The target was the cupin type-1 domain of germin-like protein 3-1 from rice (Oryza sativa subsp. japonica).

Target sequence: SALSRATNPAATLYGFNATLTSPAASLPGANAQGLAMARIDLAPGGMAPPHSHPRASEAALVLSGSVLVGFADTSYRLYTQLLRAGEAFVFPRAMVHFLYNMDTAAPAVVLSGLNSQSPGAQLVPFSAFRTEPRLPDEVLKKAFKITGQDVQ

Starting design, a 68-residue minibinder: MEPLSEEAVELFVDLLYEIIPKEKIERAARSKGLTPEQFREFLKFYVRDIEDGNPDFEEALRRWKEKQ

Folding the sequences together gives this model.
């Protein structure tokens, strides 16, 4: 069955699925290992959208395919790299990052290791547009209209 | 799909050991009854299991221990 896709709305929307393979899946206390691992499957054209892990850095290894990865630092510099199978990249703790499969015909597979058994995750589009309750319309309009306003 | 080279698996595990504090590695290894060096070898085996679609950590650990 397609258990992960059926139960994860982000997977349906963006064409990715993350399966936790962490040794921290065991009982409390036994999770003192400080490590989580996940297999990330990216459909053709799929992506893990911009997101952050507040409590962990992440090392990503491409197992199959080619994946465009990147992160933005706190000075809003963007660092990107196209990774092929066997290549790896590090997303520093709490930085907003993404993984994108630009190949519209073939899937890609990534293995991630995170240095916390409870890394957390916040998807940027969900934090902006899918909170409950929703962000006030005025906040959204002001935040996003500022980027489109001409400076004369 | 070609299997990852041994060098790629090794480098990835090296990278994990870079980002995880040494004391946490040691504690994790002991919690599974392994030395840090055994745990490193297990992680390389486990990367192969994940590559092959077998993500269950505890099952991989059982299988790896049986081969030791």
């Amino acid at each position: 069955s397609a258990l992960s896709r059926a139960t994860n709305p982000a997977a349906t929307l963006y064409g990715f699925n993350a399966t936790l393979t962490s040794p921290a899946a065991s009982l409390p206390g036994a999770n003192a290992q400080g490590l989580a691992m996940a297999r990330i499957d990216l459909a053709p054209g799929g992506m893990a959208p911009p997101h952050s892990h507040p409590r962990a850095s992440e090392a990503a290894l491409v197992l199959s395919g080619s994946v465009l990865v990147g992160f933005a630092d706190t000075s809003y510099r963007l660092y990107t790299q196209l990774l092929r199978a066997g290549e790896a990249f590090v997303f520093p703790r709490a930085m907003v990052h993404f993984l994108y499969n630009m190949d519209t015909a073939a899937p890609a597979v990534v293995l991630s290791g995170l240095n916390s058994q409870s890394p957390g995750a916040q998807l940027v589009p969900f934090s902006a547009f899918r909170t409950e309750p929703r962000l006030p319309d005025e906040v959204l309009k002001k935040a996003f209209k500022i980027t489109g306003q001409d400076v004369q | 799909m070609e299997p990852l080279s041994e060098e790629a698996v090794e480098l990835f595990v090296d990278l994990l050991y870079e980002i995880i504090p040494k004391e946490k590695i040691e504690r994790a290894a002991r919690s599974k009854g392994l030395t840090p060096e055994q745990f490193r070898e297990f992680l390389k085996f486990y990367v192969r299991d994940i590559e092959d679609g077998n993500p269950d950590f505890e099952e991989a650990l059982r299988r790896w221990k049986e081969k030791q």

The site lay on a largely nonpolar face of the target's strands, including A59, L61, L63 and L111 along with the charged R39, and extended into loops around T21 to P23, Q33 to L35 and N115. The binder met it mainly through helices 1 and 3. Every structure and binding outcome described here was computed, and none came from measurement. Each variant was compared with the best design so far, called the reference.

## Variant 1: E51Q

E51Q, in helix 3, was predicted to improve binding. The glutamate had only grazed target R39 and L63, whereas the glutamine's backbone hydrogen-bonded to R39. Elsewhere, binder F57 reached target L27, and binder Y46 lost a hydrogen bond to target T21. Although an acid beside an arginine looks complementary, the neutral amide may have been easier to accommodate near the nonpolar L63. The edit was carried forward.

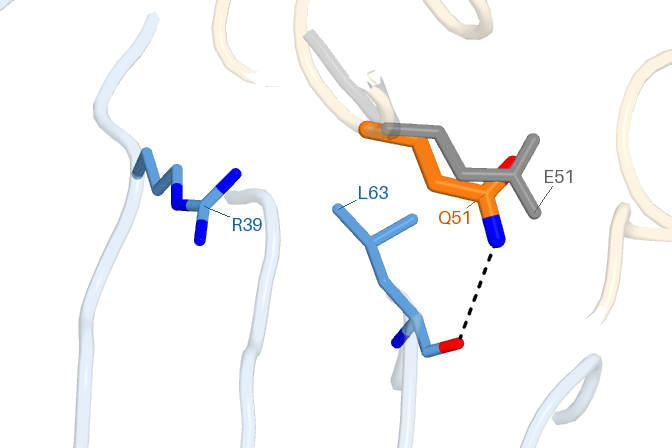
E51Q beside target R39 and L63, with the old side chain gray, the new one orange and target residues blue, as in all close-ups. Only one of the repeated predictions is pictured each time, with dashes for its possible hydrogen bonds; a bond that most other predictions lack is treated as absent in the text.

## Variant 2: Q51W

With Q51W at the same position, the modelled interaction became much weaker. The glutamine's backbone had bonded to target R39, but the tryptophan variant could not be placed reliably on the target, so its contacts were unknown. The large, rigid indole may not have fitted here. Q51 was retained.

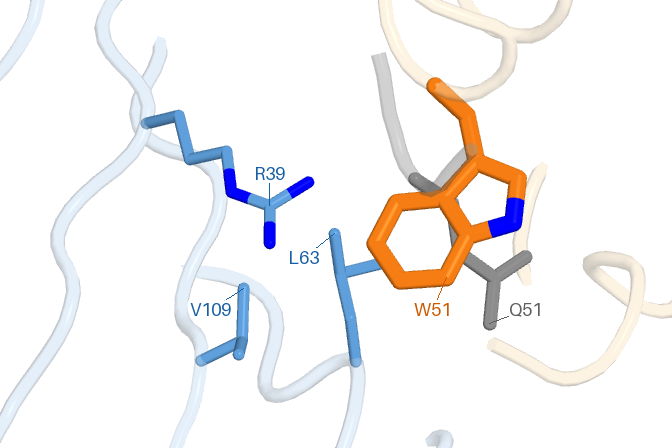
Q51W with target R39, L63 and V109.

## Variant 3: F57N

The helix 4 variant F57N was predicted to bind more tightly. Phenylalanine had rested against target P23 and L27; asparagine kept P23 and hydrogen-bonded to the backbone of target S22. Binder helix 2 also gained contacts with target A24, A25 and G34, while binder Y46 and P55 lost interactions with target T21. A small amide plausibly suited the loop's exposed backbone better than a ring did. This variant became the reference.

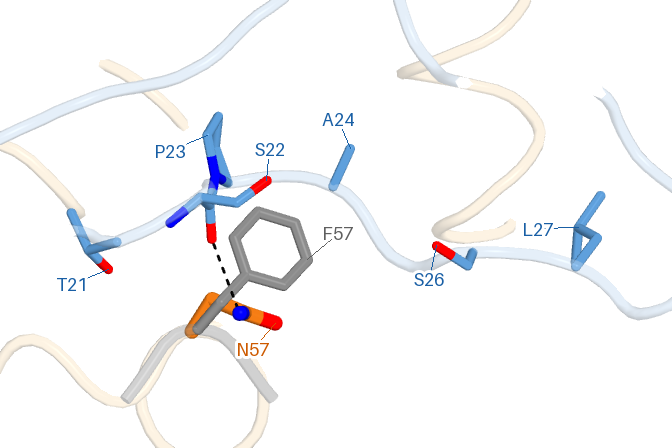
F57N beside the target loop containing S22, P23 and L27.

## Variant 4: I50T

I50T, in helix 3, left predicted binding essentially unchanged. Like isoleucine, threonine lay against target R39 and L111 and bonded to R39 through its backbone, although the neighbouring binder Q51 lost its own bond to R39. Both side chains branch at the beta carbon, and that shared shape may have preserved the fit. I50 was kept.

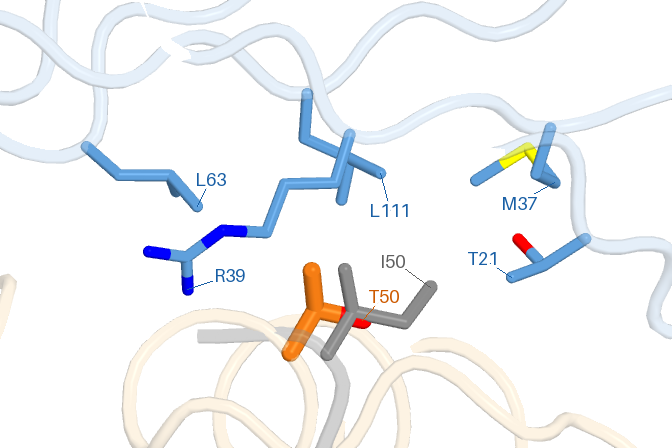
I50T with target T21, R39 and L111.

## Variant 5: L16Q

Predicted binding was also about the same after L16Q, in helix 1. Leucine and glutamine both covered target G113. Binder A28 gained a contact with target L35, while binder F12 lost one with target A59. Because glycine has no side chain, reaching its flat surface may have mattered more than being nonpolar. The reference did not change.

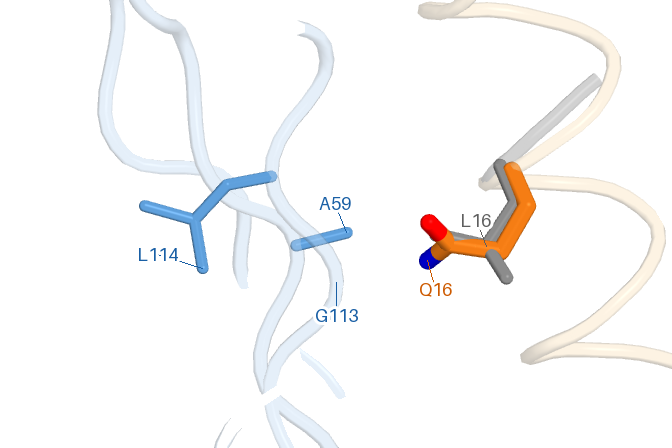
L16Q near target A59, G113 and L114.

## Variant 6: F42V

F42V, in helix 3, was predicted to impair binding severely. The phenylalanine had lain against target P23, whereas valine made no persistent contact. Binder F39 also lost P23, and binder S31 and K32 lost target A25 and A24, despite gains elsewhere. Aromatic rings pair well with proline, and this one may also have supported the binder's surface facing that loop. The edit was discarded.

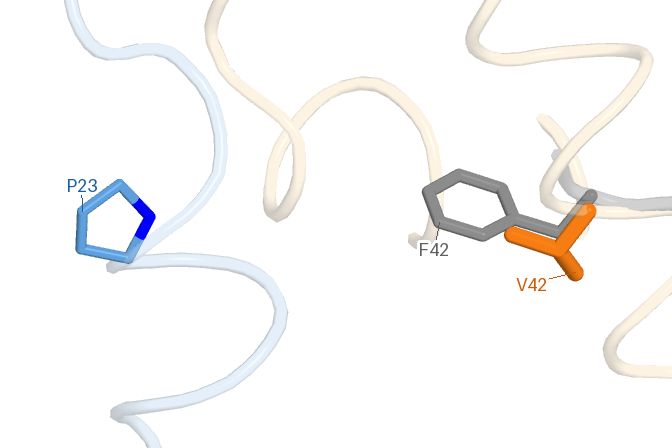
F42V beside target P23.

## Variant 7: F39Y

The modelled interaction weakened with F39Y, also in helix 3. Phenylalanine had contacted target P23, but tyrosine lost it and only brushed target L35. Hydrogen bonds from binder S31 to target A25 and from binder Y46 to target T21 disappeared too. The added hydroxyl may have displaced the ring from a snug, nonpolar position. F39 stayed in place.

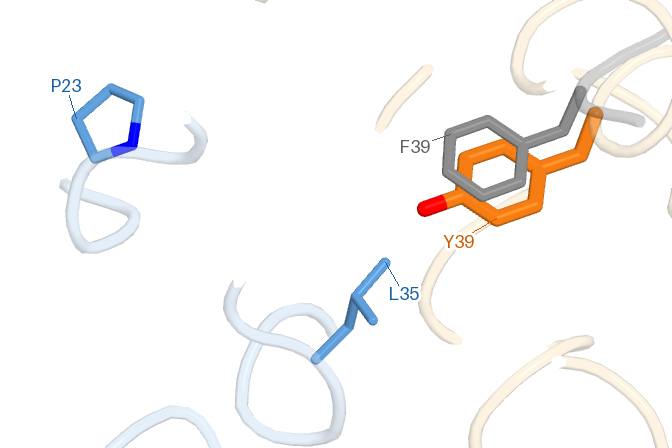
F39Y with target P23 and L35.

## Variant 8: K24N

In helix 2, K24N was predicted to improve binding. Lysine had simply touched target G34; asparagine touched both Q33 and G34 and hydrogen-bonded to the G34 backbone. Binder Y46 meanwhile exchanged contacts with target S22 and M37 for a bond to the target T21 backbone. As at binder position 57, a short amide appeared well matched to an exposed loop backbone. K24N joined the reference.

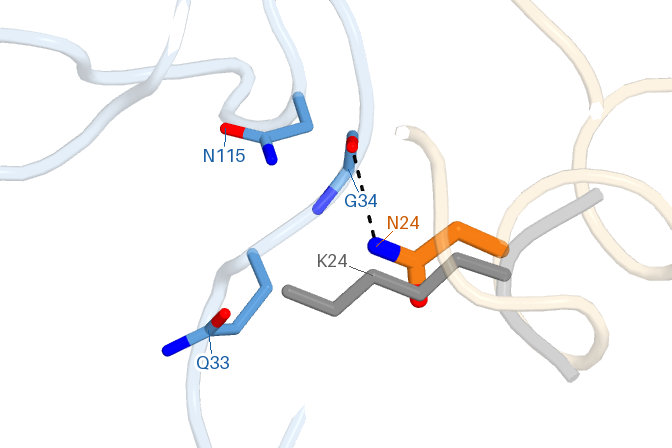
K24N with target Q33, G34 and N115.

## Variant 9: N57Y

The N57Y variant, altered in helix 4, was predicted to bind far more weakly. Tyrosine touched target S22 but lacked the asparagine's bond to that backbone and its contact with target P23. Binder N24 also lost its hold on target G34. Together with the earlier phenylalanine, this suggested that the position favored a compact polar group over an aromatic ring. N57 was retained.

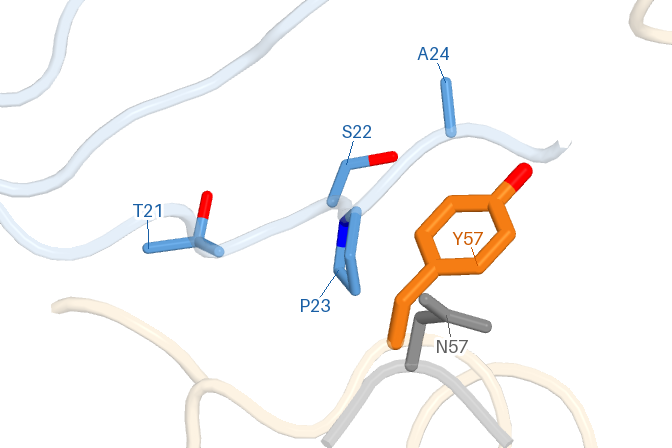
N57Y beside target T21, S22, P23 and A24.

## Variant 10: M1F

M1F, at the binder's N-terminus, made the modelled interaction much weaker. Methionine had spread across target L63, S64 and V109, whereas phenylalanine reached only S64. Binder L4 lost target G86, and binder Y46 and I50 no longer lay against target T21. A flexible chain probably followed this surface better than a rigid ring could. The edit was not adopted.

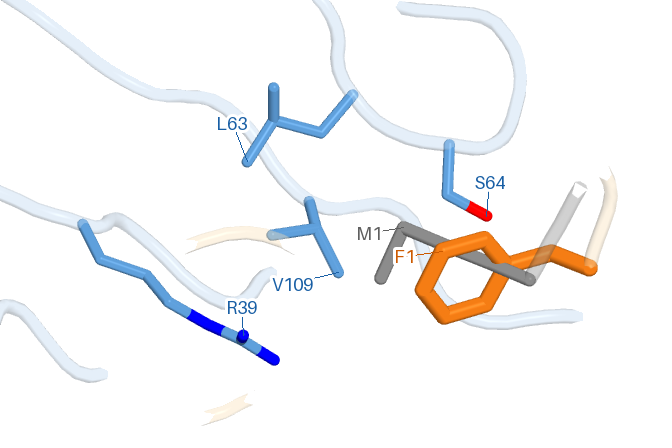
M1F with target L63, S64 and V109.

## Variant 11: Q51H

Q51H, in helix 3, was predicted to impair binding. Histidine settled against target L63, but the backbone bond to target R39 was lost. At the N-terminus, binder M1 lost target V109, and binder L4 lost target A85 and G86. Since the bond came from the main chain, the ring presumably acted indirectly, by shifting the helix. Glutamine remained in the reference.

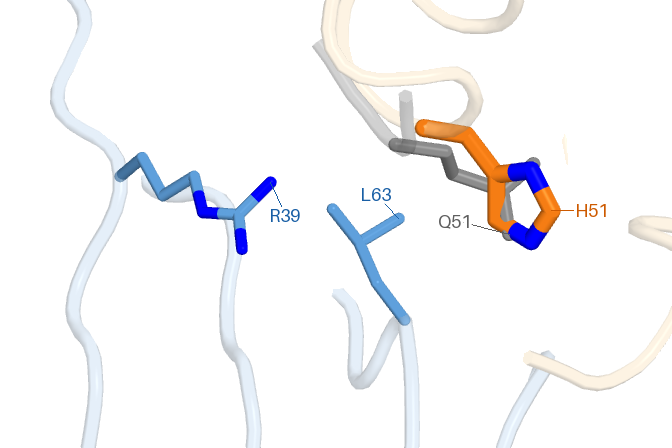
Q51H beside target R39 and L63.

## Variant 12: N24S

Predicted binding fell sharply with N24S, in helix 2. Serine preserved both the contact with target G34 and the bond to its backbone, but did not reach Q33. Binder L4 lost target G86, and binder I50 lost target T21. These modest changes did not explain so large an effect, though the G34 bond alone was evidently insufficient. N24 was kept.

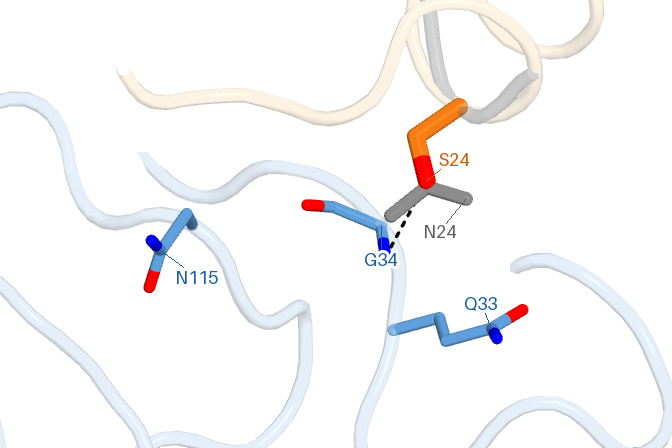
N24S with target Q33, G34 and N115.

## Variant 13: L11A and P55I

Combining L11A in helix 1 with P55I in the loop before helix 4 strengthened the modelled interaction. Neither residue at position 11 made lasting contact with the target. At position 55, proline had touched target T21, and isoleucine extended to target T19 as well. Binder N24 lost target Q33, and binder R27 lost target L27. Broader nonpolar coverage of the threonines could account for the gain, but neither edit was tested alone. Both were carried forward.

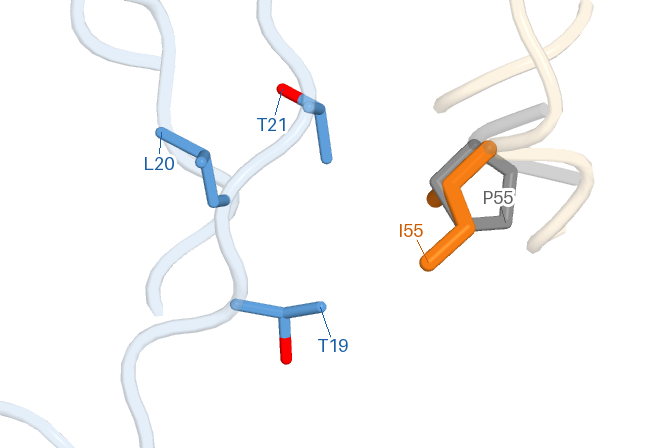
P55I with target T19, L20 and T21.

## Variant 14: P21M

P21M, in the loop between helices 1 and 2, was predicted to impair binding greatly. Proline had made only glancing contact with target N115, and methionine made none that persisted. Binder N24 lost its bond to the target G34 backbone. The proline's rigidity may have served to position helix 2. The reference was left as it was.

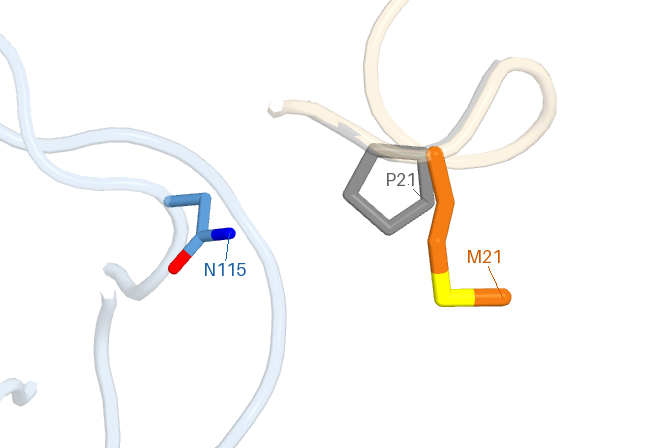
P21M near target N115.

## Variant 15: A28R

The helix 2 variant A28R was predicted to bind more weakly. Alanine had sat at the edge of contact with target A24, Q33 and L35. Arginine added a hydrogen bond to the L35 backbone, but binder N24 lost its bond to target G34, binder I19 lost target A59, and binder L43 lost target P23. Making room for the long side chain may have cost more than the new bond returned. A28 was retained.

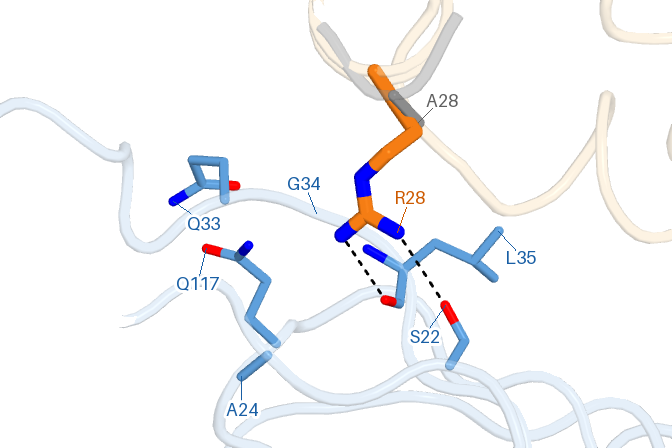
A28R among target A24, Q33, G34 and L35.

## Variant 16: I50Q

I50Q, in helix 3, weakened the modelled interaction. Glutamine kept the backbone bond to target R39 and the contact with target L111, but lost the isoleucine's close fit against target T21 and R39. Binder F12 also lost L111. Since threonine had been tolerated, a compact branched shape seemed to matter more here than strict hydrophobicity. The edit was dropped.

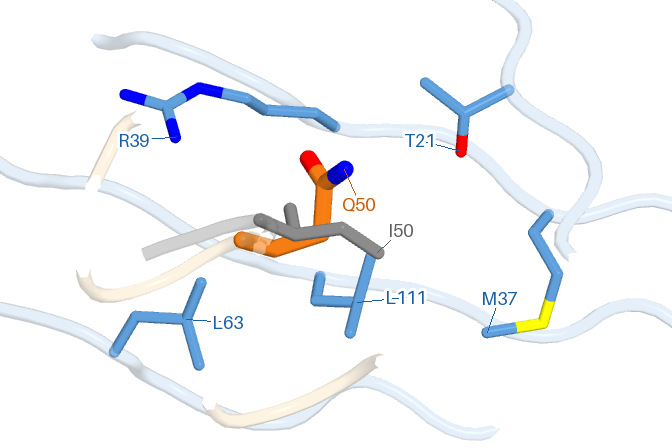
I50Q with target T21, R39 and L111.

## Variant 17: L16A and R27Q

Together, L16A in helix 1 and R27Q in helix 2 were predicted to impair binding severely. Alanine no longer reached target G113, which both leucine and glutamine had covered. Position 27 remained peripheral, skimming target A32 and Q33 before and after, and losing a faint contact with G34. A gap over G113 was a plausible cause, but the edits were not separated. Neither was kept.

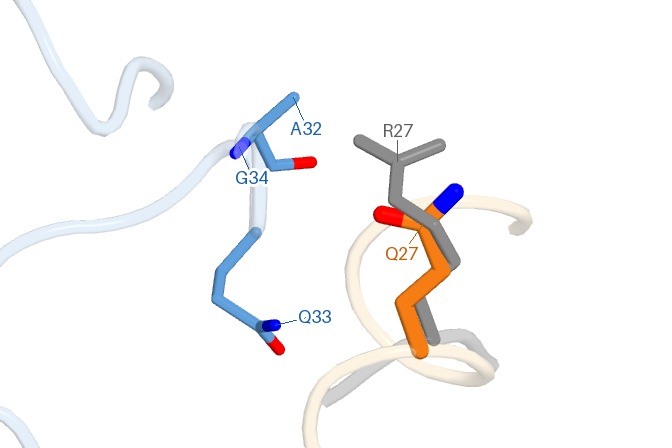
R27Q beside target A32, Q33 and G34.

## Variant 18: I19Y

With I19Y, at the end of helix 1, the binder was predicted to bind much more weakly. The backbone bond to target N115 survived, but tyrosine left target A59, where isoleucine had rested, for target S57 and V90. The ring was probably too large for the space over the alanine. I19 stayed in the reference.

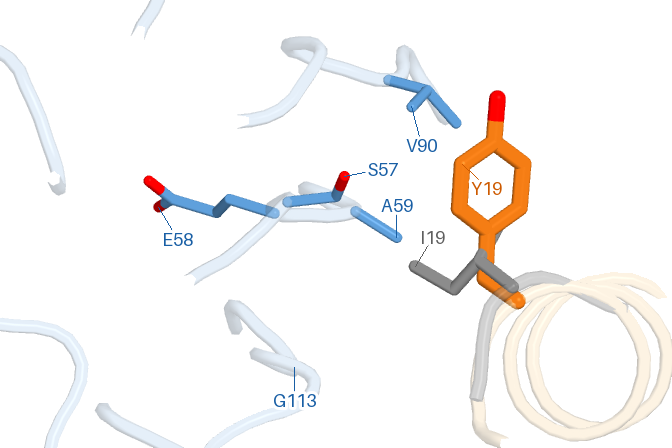
I19Y with target S57, A59 and V90.

## Variant 19: I19P and F42E

The modelled interaction was far weaker when I19P in helix 1 was paired with F42E in helix 3. Isoleucine had contacted target A59 and bonded to target N115, while phenylalanine lay just within reach of target P23. No dependable bound arrangement emerged for the variant. Proline could have distorted the helix end, and glutamate could have put charge in a nonpolar environment, but their effects could not be distinguished. Both were discarded.

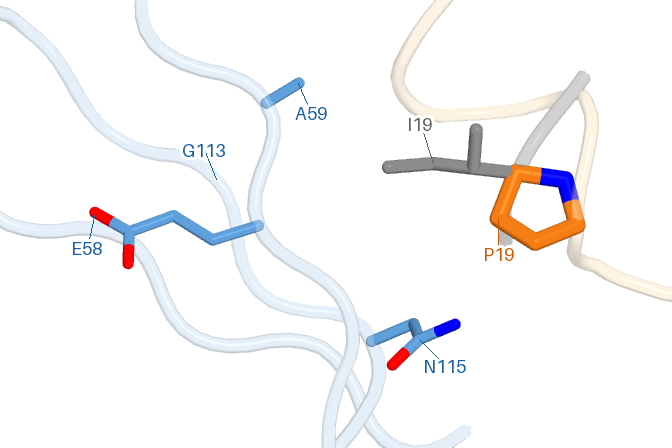
I19P with target E58, A59, G113 and N115.

## Final design

The best design was variant 13, which carried L11A, K24N, E51Q, P55I and F57N. It was predicted to bind much more tightly than the starting design, and its interface was modelled with confidence.

Final sequence: MEPLSEEAVEAFVDLLYEIIPKENIERAARSKGLTPEQFREFLKFYVRDIQDGNIDNEEALRRWKEKQ

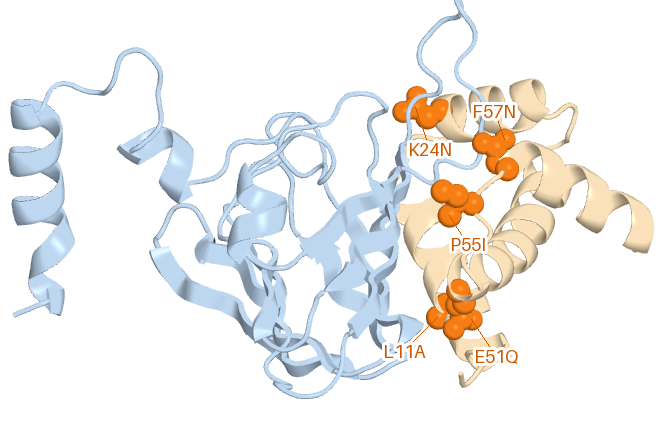
The final complex, with the target pale blue, the binder pale orange and the side chains that differ from the start shown as orange spheres.

## Interface preferences

The predictions favored nonpolar coverage of the target's strands. Binder L4, F12, L15 and V47, which were never varied, covered target A59, L61, L63 and L111. Around them, the models preferred flexible methionine at binder position 1, isoleucine at 19 over target A59, and a beta-branched residue at 50 against target R39 and L111. Leucine and glutamine at 16 both reached target G113. Isoleucine at 55 covered target T19 and T21, although its benefit was seen only alongside L11A.

At the target's loops, the predictions favored asparagine at binder positions 24 and 57, bonded to the backbones of target G34 and S22, and phenylalanine at 39 and 42 near target P23. Binder Y46 bonded to the target T21 backbone. Glutamine was preferred at binder position 51, whose backbone joined that of I50 in bonding to target R39.

The predictions disfavored rings at binder positions 1, 51 and 57, tyrosine at 19 or 39, glutamine at 50, arginine at 28, and shortening N24 to serine or F42 to valine. They also favored keeping binder P21, which may have shaped the interface while making little contact itself.